A lysine projecting from a strand of the target, a thermonuclease family protein from an Omnitrophica bacterium, was the most distinctive residue of the site, with acidic, aromatic and aliphatic side chains of the starting antibody Fv gathered around it.

Target sequence: MTQTQRNTTLTLLLLTAAIVGALVERTPSPSSQIPTDQALSGTVLTVADGDTMTLRVDGQKVKVRLQGIDCPERQQAYGQEAGDFIREQVQGEQVEVRKLGVDQYDRVLGEVFLNGENLNKELLREGLAWWYEKHARDRTDYRDLQDEAKREGRGLWSDPDAIPPWEFRWKERE

Starting design: VH: QVQLVQSGAEVKKPGASVKVSCKASGYTFTDSFINWVRQAPGQGLEWMGEIVPESGLTYYDEKFQGRVTMTRDTSISTAYMELSRLRSDDTAVYYCAREDIEHLDGFDYWGQGTTVTVSS VL: DIQMTQSPSFLSASVGDRVTITCRASQSDDSNLAWYQQKPEKAPKRLIYKASNLDSGVPSRFSGSGSGTEFTLTISSLQPEDFATYYCQQLPGLPPTFGQGTKLEIK

Backbone model:
């Protein structure tokens, strides 16, 4: 191993250690903060769109809807991007879900965590979802993440005429 | 309109392998689970396993572990089931069947079936 | 594994009869149960999903009921085209097992 190769290897090791250390120290593990009676975990089998996925939990297929947000529809601007963002991270991976309820379509409503990261919040931060105030009025953290994405012109907020998915769905029925 | 079209009948000797194809049309192939079900002559339906076309993830019934391989090619909307080390009691009609990812309520569309005969 | 037991395994009936086929699960399955009809040399066709919902195009003489561990398929007035083998399938469990089948023949 040449001196240059050793220096490059040492630099990469120090950088990876710093990144790992920073990730471990930035947030508590979401599994340690999820009440045991509200937690479930499973492997992501498929991602239908940015806010809907199917998990395998203890052998069963479980549909999960990301609570408190609404991603653009597949045929809407940024719908593909929202789906891809989630799919690229979670497909085939083990995730943890903070279960908040079940809707009329038998979907588990919740917050989805991958390696400590709250994906509901990451979608909002990246401008790939709308805060769904109607169903998450008390989530001022979601509002603040959406407002940050708007200020930074991220994702869907780069279009000043962006319409929310619930309006898009209504117009598609006309 | 949703359609699953399977490859033609096969005659095999014991110890060989068979690979059955199932081509989907009329829907987005990755918006489904593809299941494989077989039926021996005069017998009932036997679930063999499933594949998730989007990810390629599989789950096999324990009876077929180590002998079955399910794959897919999303560019041509086709699922495959390969069964190895064939025995005479593998003689059956093999079906592919779709389960819609939105409803998870059973197999709403079936292929026409592929007869596999294993004879010595 | 959830075992699905159908009864009867064989049923002989006449056109116009009311017939009932029962499927019993070894464990409760959240009522996500499907019924299939299979005619000779044909693939199965789904008739009922989630225990009681008719698939599109299925005649109204077919009905499904039940929950928990016991489920029923009823044909209210048997027609000549209804002579077939019927299978139930539970979906929540893995593997999603089928009943052994009920062959319905003309008397």
């Amino acid at each position: 191993m040449t001196q240059t190769q050793r220096n490059t290897t040492l630099t990469l090791l120090l950088l990876t250690a710093a990144i790992v250390g920073a990730l471990v120290e930035r947030t508590p593990s979401p599994s340690s903060q999820i009440p045991t009676d509200q937690a479930l975990s499973g492997t992501v089998l498929t991602v239908a769109d940015g806010d809907t996925m199917t998990l395998r939990v203890d052998g069963q297929k479980v549909k999960v809807r990301l609570q408190g947000i609404d991603c653009p529809e597949r045929q809407q601007a940024y719908g593909q991007e929202a789906g891809d963002f989630i799919r690229e991270q979670v497909q085939g991976e083990q995730v943890e879900v903070r279960k908040l309820g079940v809707d009329q379509y038998d979907r588990v409503l919740g917050e989805v965590f991958l390696n400590g990261e709250n994906l509901n919040k990451e979608l909002l931060r990246e401008g790939l979802a709308w805060w769904y105030e109607k169903h998450a009025r008390d989530r001022t953290d979601y509002r603040d993440l959406q407002d940050e994405a708007k200020r930074e012109g991220r994702g869907l907020w780069s279009d000043p005429d962006a319409i929310p998915p619930w309006e898009f769905r209504w117009k598609e029925r006309e | 309109q949703v359609q699953l079209v399977q490859s033609g009948a096969e005659v095999k000797k014991p110890g060989a392998s068979v690979k059955v194809s199932c081509k989907a049309s009329g829907y987005t192939f990755t918006d489904s689970f593809i299941n494989w079900v077989r039926q021996a002559p005069g017998q009932g339906l036997e679930w063999m396993g499933e594949i998730v076309p989007e990810s390629g993830l599989t789950y096999y019934d324990e009876k077929f572990q180590g002998r079955v391989t399910m794959t897919r090619d999303t560019s041509i909307s086709t699922a495959y089931m390969e069964l190895s080390r064939l025995r005479s009691d593998d003689t059956a009609v093999y079906y592919c069947a779709r389960e819609d990812i939105e409803h998870l309520d059973g197999f709403d569309y079936w292929g026409q079936g592929t007869t596999v005969t294993v004879s010595s | 594994d959830i075992q699905m037991t159908q009864s009867p395994s064989f049923l002989s009936a006449s056109v116009g009869d009311r017939v009932t086929i029962t499927c019993r699960a070894s464990q409760s399955d959240d009522s996500n149960l499907a019924w299939y009809q299979q005619k000779p040399e044909k693939a199965p066709k789904r008739l009922i999903y989630k225990a009681s919902n008719l698939d599109s195009g299925v005649p109204s003489r077919f009905s499904g009921s039940g929950s928990g561990t016991e489920f029923t398929l009823t044909i209210s007035s048997l027609q000549p085209e209804d002579f077939a083998t019927y299978y139930c399938q539970q979906l929540p469990g893995l593997p999603p097992t089928f009943g052994q089948g009920t062959k319905l023949e003309i008397k």

All structures and binding outcomes described here were computational predictions, and none was measured. Numbering runs sequentially along each chain, and antibody residues are marked heavy or light.

The lysine, target K61, formed salt bridges with heavy E50 and heavy E99 and lay against heavy F33 and heavy L104. On one side, CDR-H2 covered target L45 and T46 and reached target R87 and Q91. On the other, CDR-L3 met target R56 and the loop at target G59.

## Heavy E54->A

Relative to the starting design, heavy E54->A was predicted to bind about equally well. The CDR-H2 glutamate had formed a salt bridge with target R87 and hydrogen bonds to target T46, Q91 and the backbone of V47, whereas alanine only grazed target T46 and Q91. These polar bonds may have repaid little more than the cost of stripping water from the carboxylate. The starting sequence remained the working design.

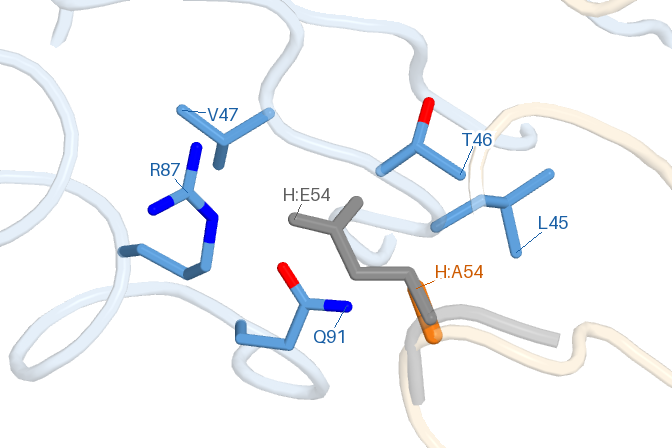
Heavy E54->A beside target L45, T46, V47, R87 and Q91, with the old side chain in gray, the new one in orange and target residues in blue. Only one of the repeated predictions is pictured each time, with dashes for its possible hydrogen bonds; the description keeps to bonds found in a majority of the models.

## Light L94->Q

Light L94->Q brought no appreciable change in modelled engagement of the target. The CDR-L3 leucine had rested on target R56 and G59. Glutamine stayed against target G59 and hydrogen-bonded to its backbone, while heavy Y59 took up packing on target R56. The exchange appeared to be an even one, and leucine was retained.

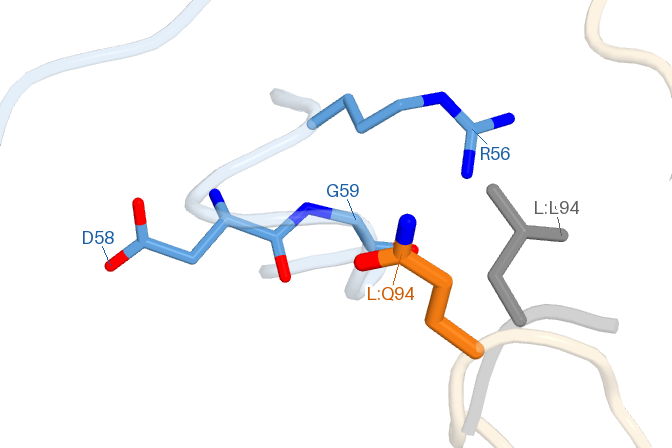
Light L94->Q with target R56, D58 and G59.

## Light P92->F

With light P92->F, predicted affinity improved. Proline at this CDR-L3 position had made only marginal contact with target Q60, and the new residue hydrogen-bonded to it through its backbone. Because proline restricts the main chain and lacks an amide hydrogen, the benefit plausibly came from freeing the backbone. This mutant became the working design.

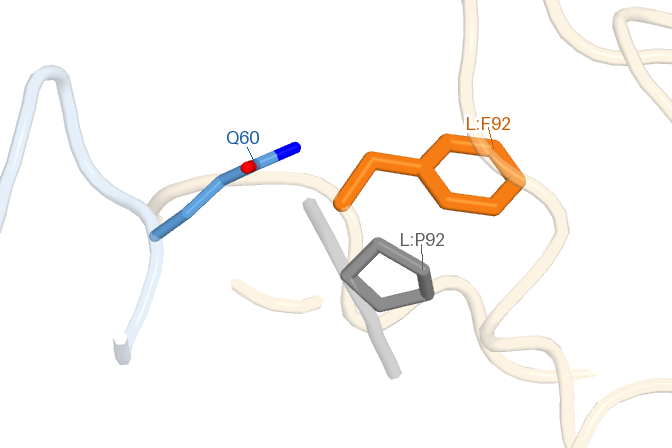
Light P92->F near target Q60.

## Heavy E99->N

Compared with the working design, heavy E99->N was predicted to bind worse. The CDR-H3 glutamate had formed a salt bridge with target K61, which the shorter, neutral asparagine scarcely reached. A lysine so enclosed by the antibody probably needed its charge compensated at close range. The glutamate was kept.

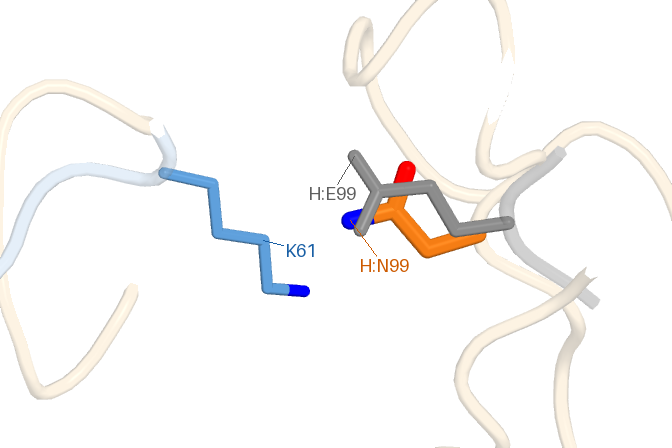
Heavy E99->N and target K61.

## Heavy E54->H + light G93->H + light L94->S

The computed outcome of heavy E54->H + light G93->H + light L94->S was a large loss of engagement. Heavy H54 lay against target R87 but lacked the glutamate's salt bridge, its packing on target T46 and its hydrogen bonds to target V47 and Q91. Light H93 leaned on target Q60, where glycine had only brushed target G59. Light S94 exchanged packing on target R56 for a hydrogen bond and also bonded to the backbone of target G59, while heavy Y59 came against target R56.

The new polar contacts thus did not ensure a better prediction, although no single replacement could be blamed. None was carried forward.

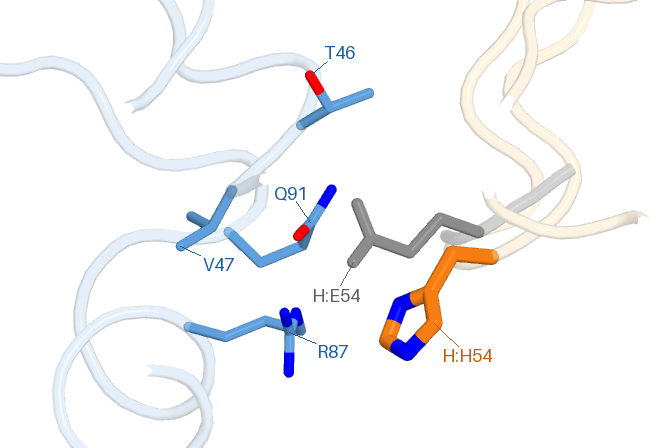
Heavy E54->H among target T46, V47, R87 and Q91.

## Heavy L57->T + light D29->Y + light G93->S

With heavy L57->T + light D29->Y + light G93->S, expected affinity fell sharply. Heavy L57 in CDR-H2 had packed against target L45 and G92, and threonine made no persistent contact. Light Y29 in CDR-L1 and light S93, like their predecessors, only skimmed target Q60 and G59, respectively. Elsewhere, heavy E54 lost its packing on target T46 and its hydrogen bond to target Q91, and light L94 no longer packed against target G59.

Reduced hydrophobic cover over target L45 was one plausible cause, but the effects of the replacements could not be separated. The mutant was discarded.

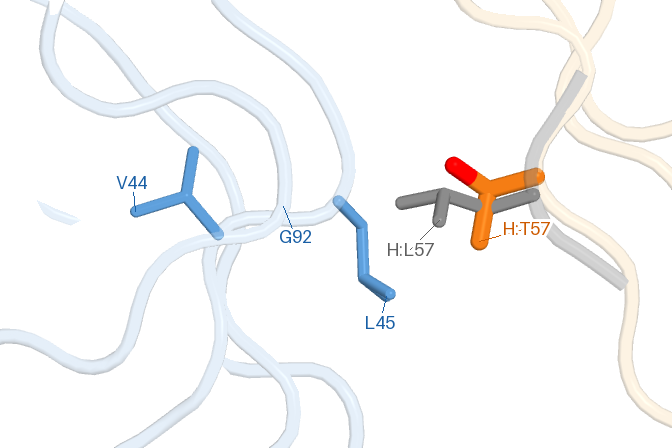
Heavy L57->T with target V44, L45 and G92.

## Heavy T58->R

Against the working design, heavy T58->R was modelled as binding about as well. Neither threonine nor arginine at this CDR-H2 position held a lasting contact with the target, which probably explained why added bulk and charge were tolerated. Threonine stayed in place.

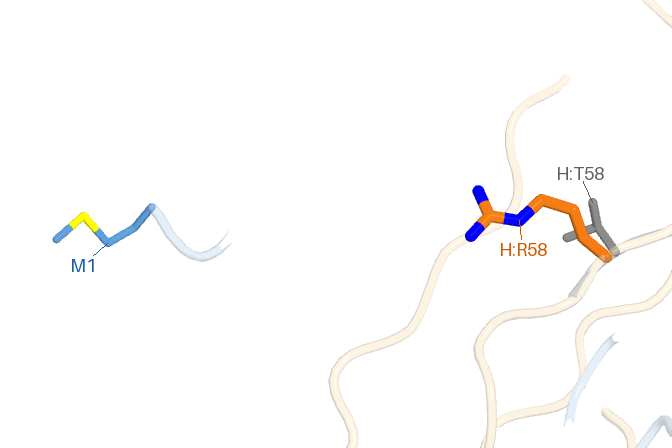
Heavy T58->R, drawn with target M1.

## Heavy E54->S

The predicted effect of heavy E54->S on engagement was negligible. Serine gave up the salt bridge to target R87 and the hydrogen bonds to target V47 and Q91, keeping only faint contact with target L45, T46 and Q91. Its neighbour, heavy S55, gained a hydrogen bond to the backbone of target L45. Together with the alanine mutant, this suggested that the negative charge here was dispensable. The working design was unchanged.

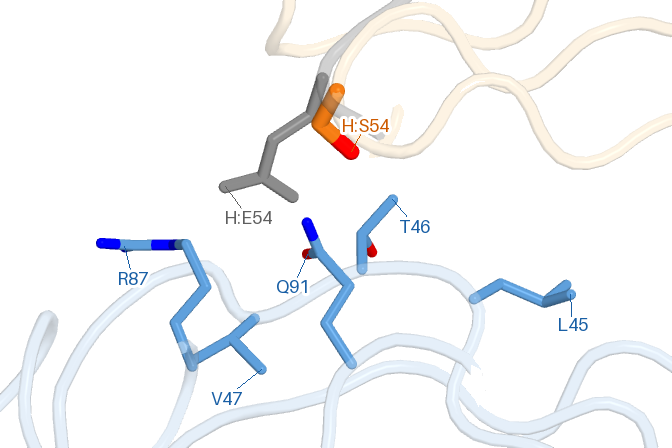
Heavy E54->S beside target L45, T46, V47, R87 and Q91.

## Heavy E54->Q + heavy I101->V + light G93->K

Following heavy E54->Q + heavy I101->V + light G93->K, computed affinity rose. Heavy Q54 preserved the packing on target T46 and the hydrogen bonds to target Q91 and the V47 backbone, and it rested against target R87 in place of the salt bridge. Heavy V101 in CDR-H3 sat on target T46 as isoleucine had. Light K93 packed against target G59, which glycine had hardly touched.

Hydrogen bonding without the cost of burying a charge may have helped, as may the closer fit at the target loop, but neither was tested alone. All three replacements entered the working design.

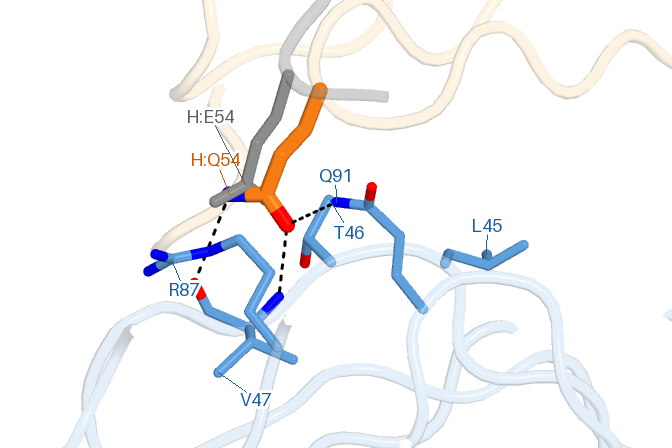
Heavy E54->Q with target L45, T46, V47, R87 and Q91.

## Light L94->I

Relative to the updated working design, light L94->I was predicted to bind better. Isoleucine kept the leucine's packing on target R56 and its main-chain hydrogen bond with target G59, and added packing against that glycine. Branching nearer the backbone probably suited a target residue that, having no side chain, allowed close approach. The replacement was carried forward.

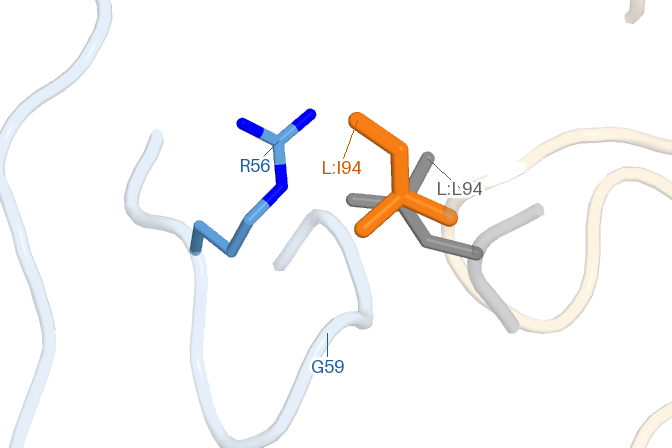
Light L94->I next to target R56 and G59.

## Light F92->S

Light F92->S left modelled engagement essentially unchanged. In this background both phenylalanine and serine made only glancing contact with target G59 and Q60. The aromatic ring therefore seemed unnecessary, consistent with the earlier gain having come from the removal of proline. Phenylalanine was retained.

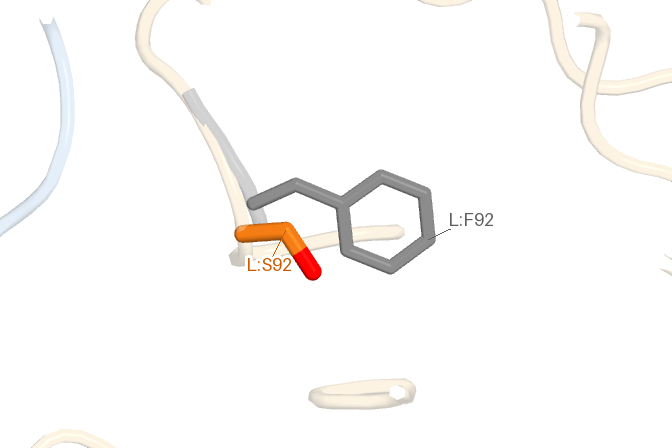
Light F92->S, with no target residue near enough to be drawn.

## Heavy Q54->T

With heavy Q54->T, predicted affinity declined. Glutamine had lain against target T46, V47 and R87 and bonded to the V47 backbone, whereas threonine offered only a hydrogen bond to target Q91. Shorter reach was at best a partial explanation, since alanine and serine had matched glutamate. Glutamine may have drawn a net benefit from these contacts that glutamate did not, or the branched threonine may have fitted the loop poorly. Glutamine was kept.

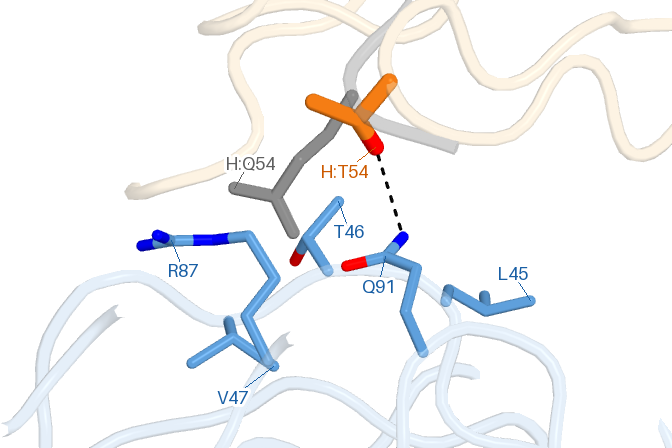
Heavy Q54->T near target L45, T46, V47, R87 and Q91.

## Heavy V52->D

Compared with the working design, heavy V52->D was expected to bind far worse. The CDR-H2 valine had been in only slight contact with target L45 and T46. The mutant could not be placed reliably on the target, so no new contacts were available to explain the loss. A carboxylate may have been costly beside the nonpolar target L45, or may have disturbed the antibody loop itself. Valine remained.

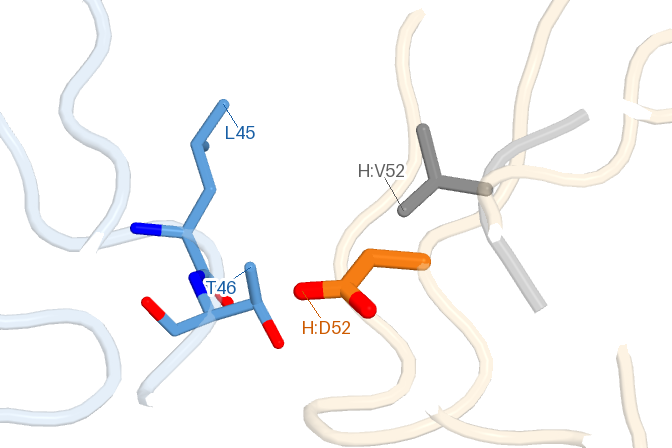
Heavy V52->D with target L45 and T46.

## Heavy D31->F

For heavy D31->F, computed engagement of the target was about the same as before. The CDR-H1 aspartate had formed a salt bridge with target R74, and phenylalanine packed against that arginine instead. Arginine can pair with either a carboxylate or an aromatic ring, so one interaction may have substituted for the other. The aspartate was kept.

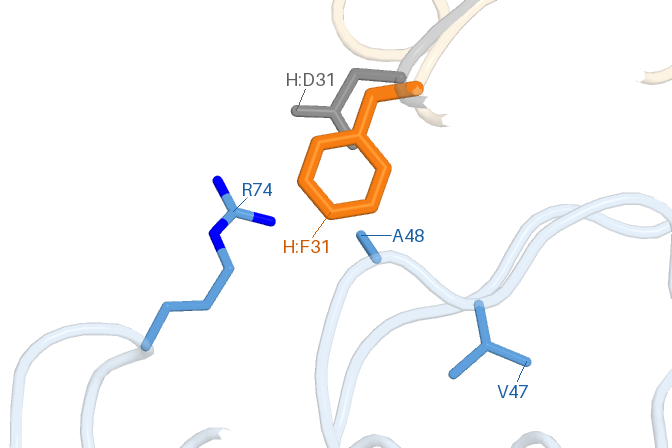
Heavy D31->F beside target V47, A48 and R74.

## Heavy L104->N

After heavy L104->N, modelled affinity was lower. The CDR-H3 leucine had packed against target K61 and K63, while asparagine barely reached target K61. Light D30 also lost a hydrogen bond to target Q60, and new packing of heavy E99 on target K61 and light F92 on target Q60 did not make up the difference. The hydrocarbon stems of the lysines apparently favored a nonpolar neighbour. The replacement was not adopted.

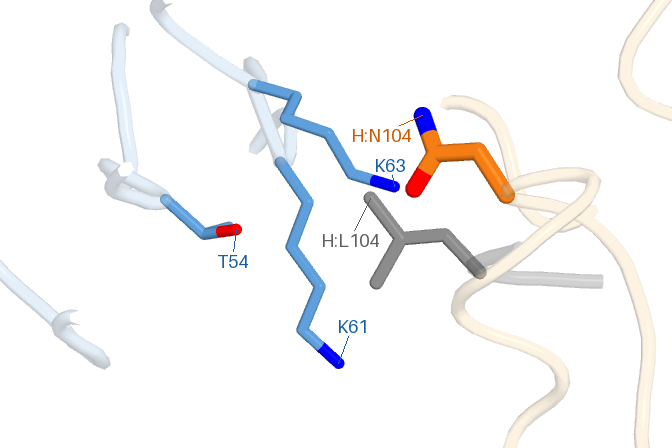
Heavy L104->N with target T54, K61 and K63.

## The final design and the site's preferences

The best design carried heavy E54->Q + heavy I101->V + light P92->F + light G93->K + light L94->I. It was predicted to bind far better than the starting design, and its interface was modelled with confidence.

Final design: VH: QVQLVQSGAEVKKPGASVKVSCKASGYTFTDSFINWVRQAPGQGLEWMGEIVPQSGLTYYDEKFQGRVTMTRDTSISTAYMELSRLRSDDTAVYYCAREDVEHLDGFDYWGQGTTVTVSS VL: DIQMTQSPSFLSASVGDRVTITCRASQSDDSNLAWYQQKPEKAPKRLIYKASNLDSGVPSRFSGSGSGTEFTLTISSLQPEDFATYYCQQLFKIPPTFGQGTKLEIK

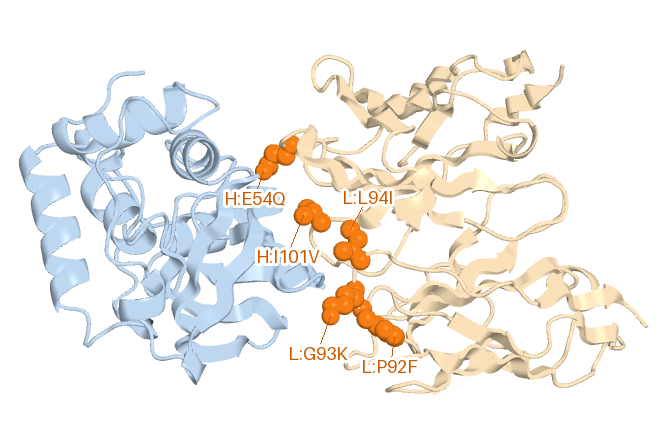
The whole final complex, with the target in pale blue, the antibody in pale orange and side chains that differ from the start as orange spheres.

The predictions favored a binder that met both the charge and the hydrocarbon of the target's lysines, with an acid at heavy 99 for target K61 and a hydrophobic side chain at heavy 104 against target K61 and K63. Heavy E50 bridged to target R56 and K61, heavy E102 paired with target K63, and heavy F33 covered target L45, T46 and K61, although these antibody positions were never varied.

At the target loop, the predictions favored isoleucine at light 94 and a residue other than proline at light 92. Light K93, which formed a salt bridge with target D58 in the final model, was favored as part of a set with the neutral amide of heavy Q54 and the small aliphatic heavy V101, both lying on target T46. Heavy 31 tolerated phenylalanine, and heavy 58 tolerated arginine.

The predictions argued most clearly against aspartate at heavy 52, and also against asparagine at heavy 99 or 104 and threonine at heavy 54. Histidine at heavy 54 and loss of the leucine at heavy 57 warranted caution, though each was seen only alongside other replacements.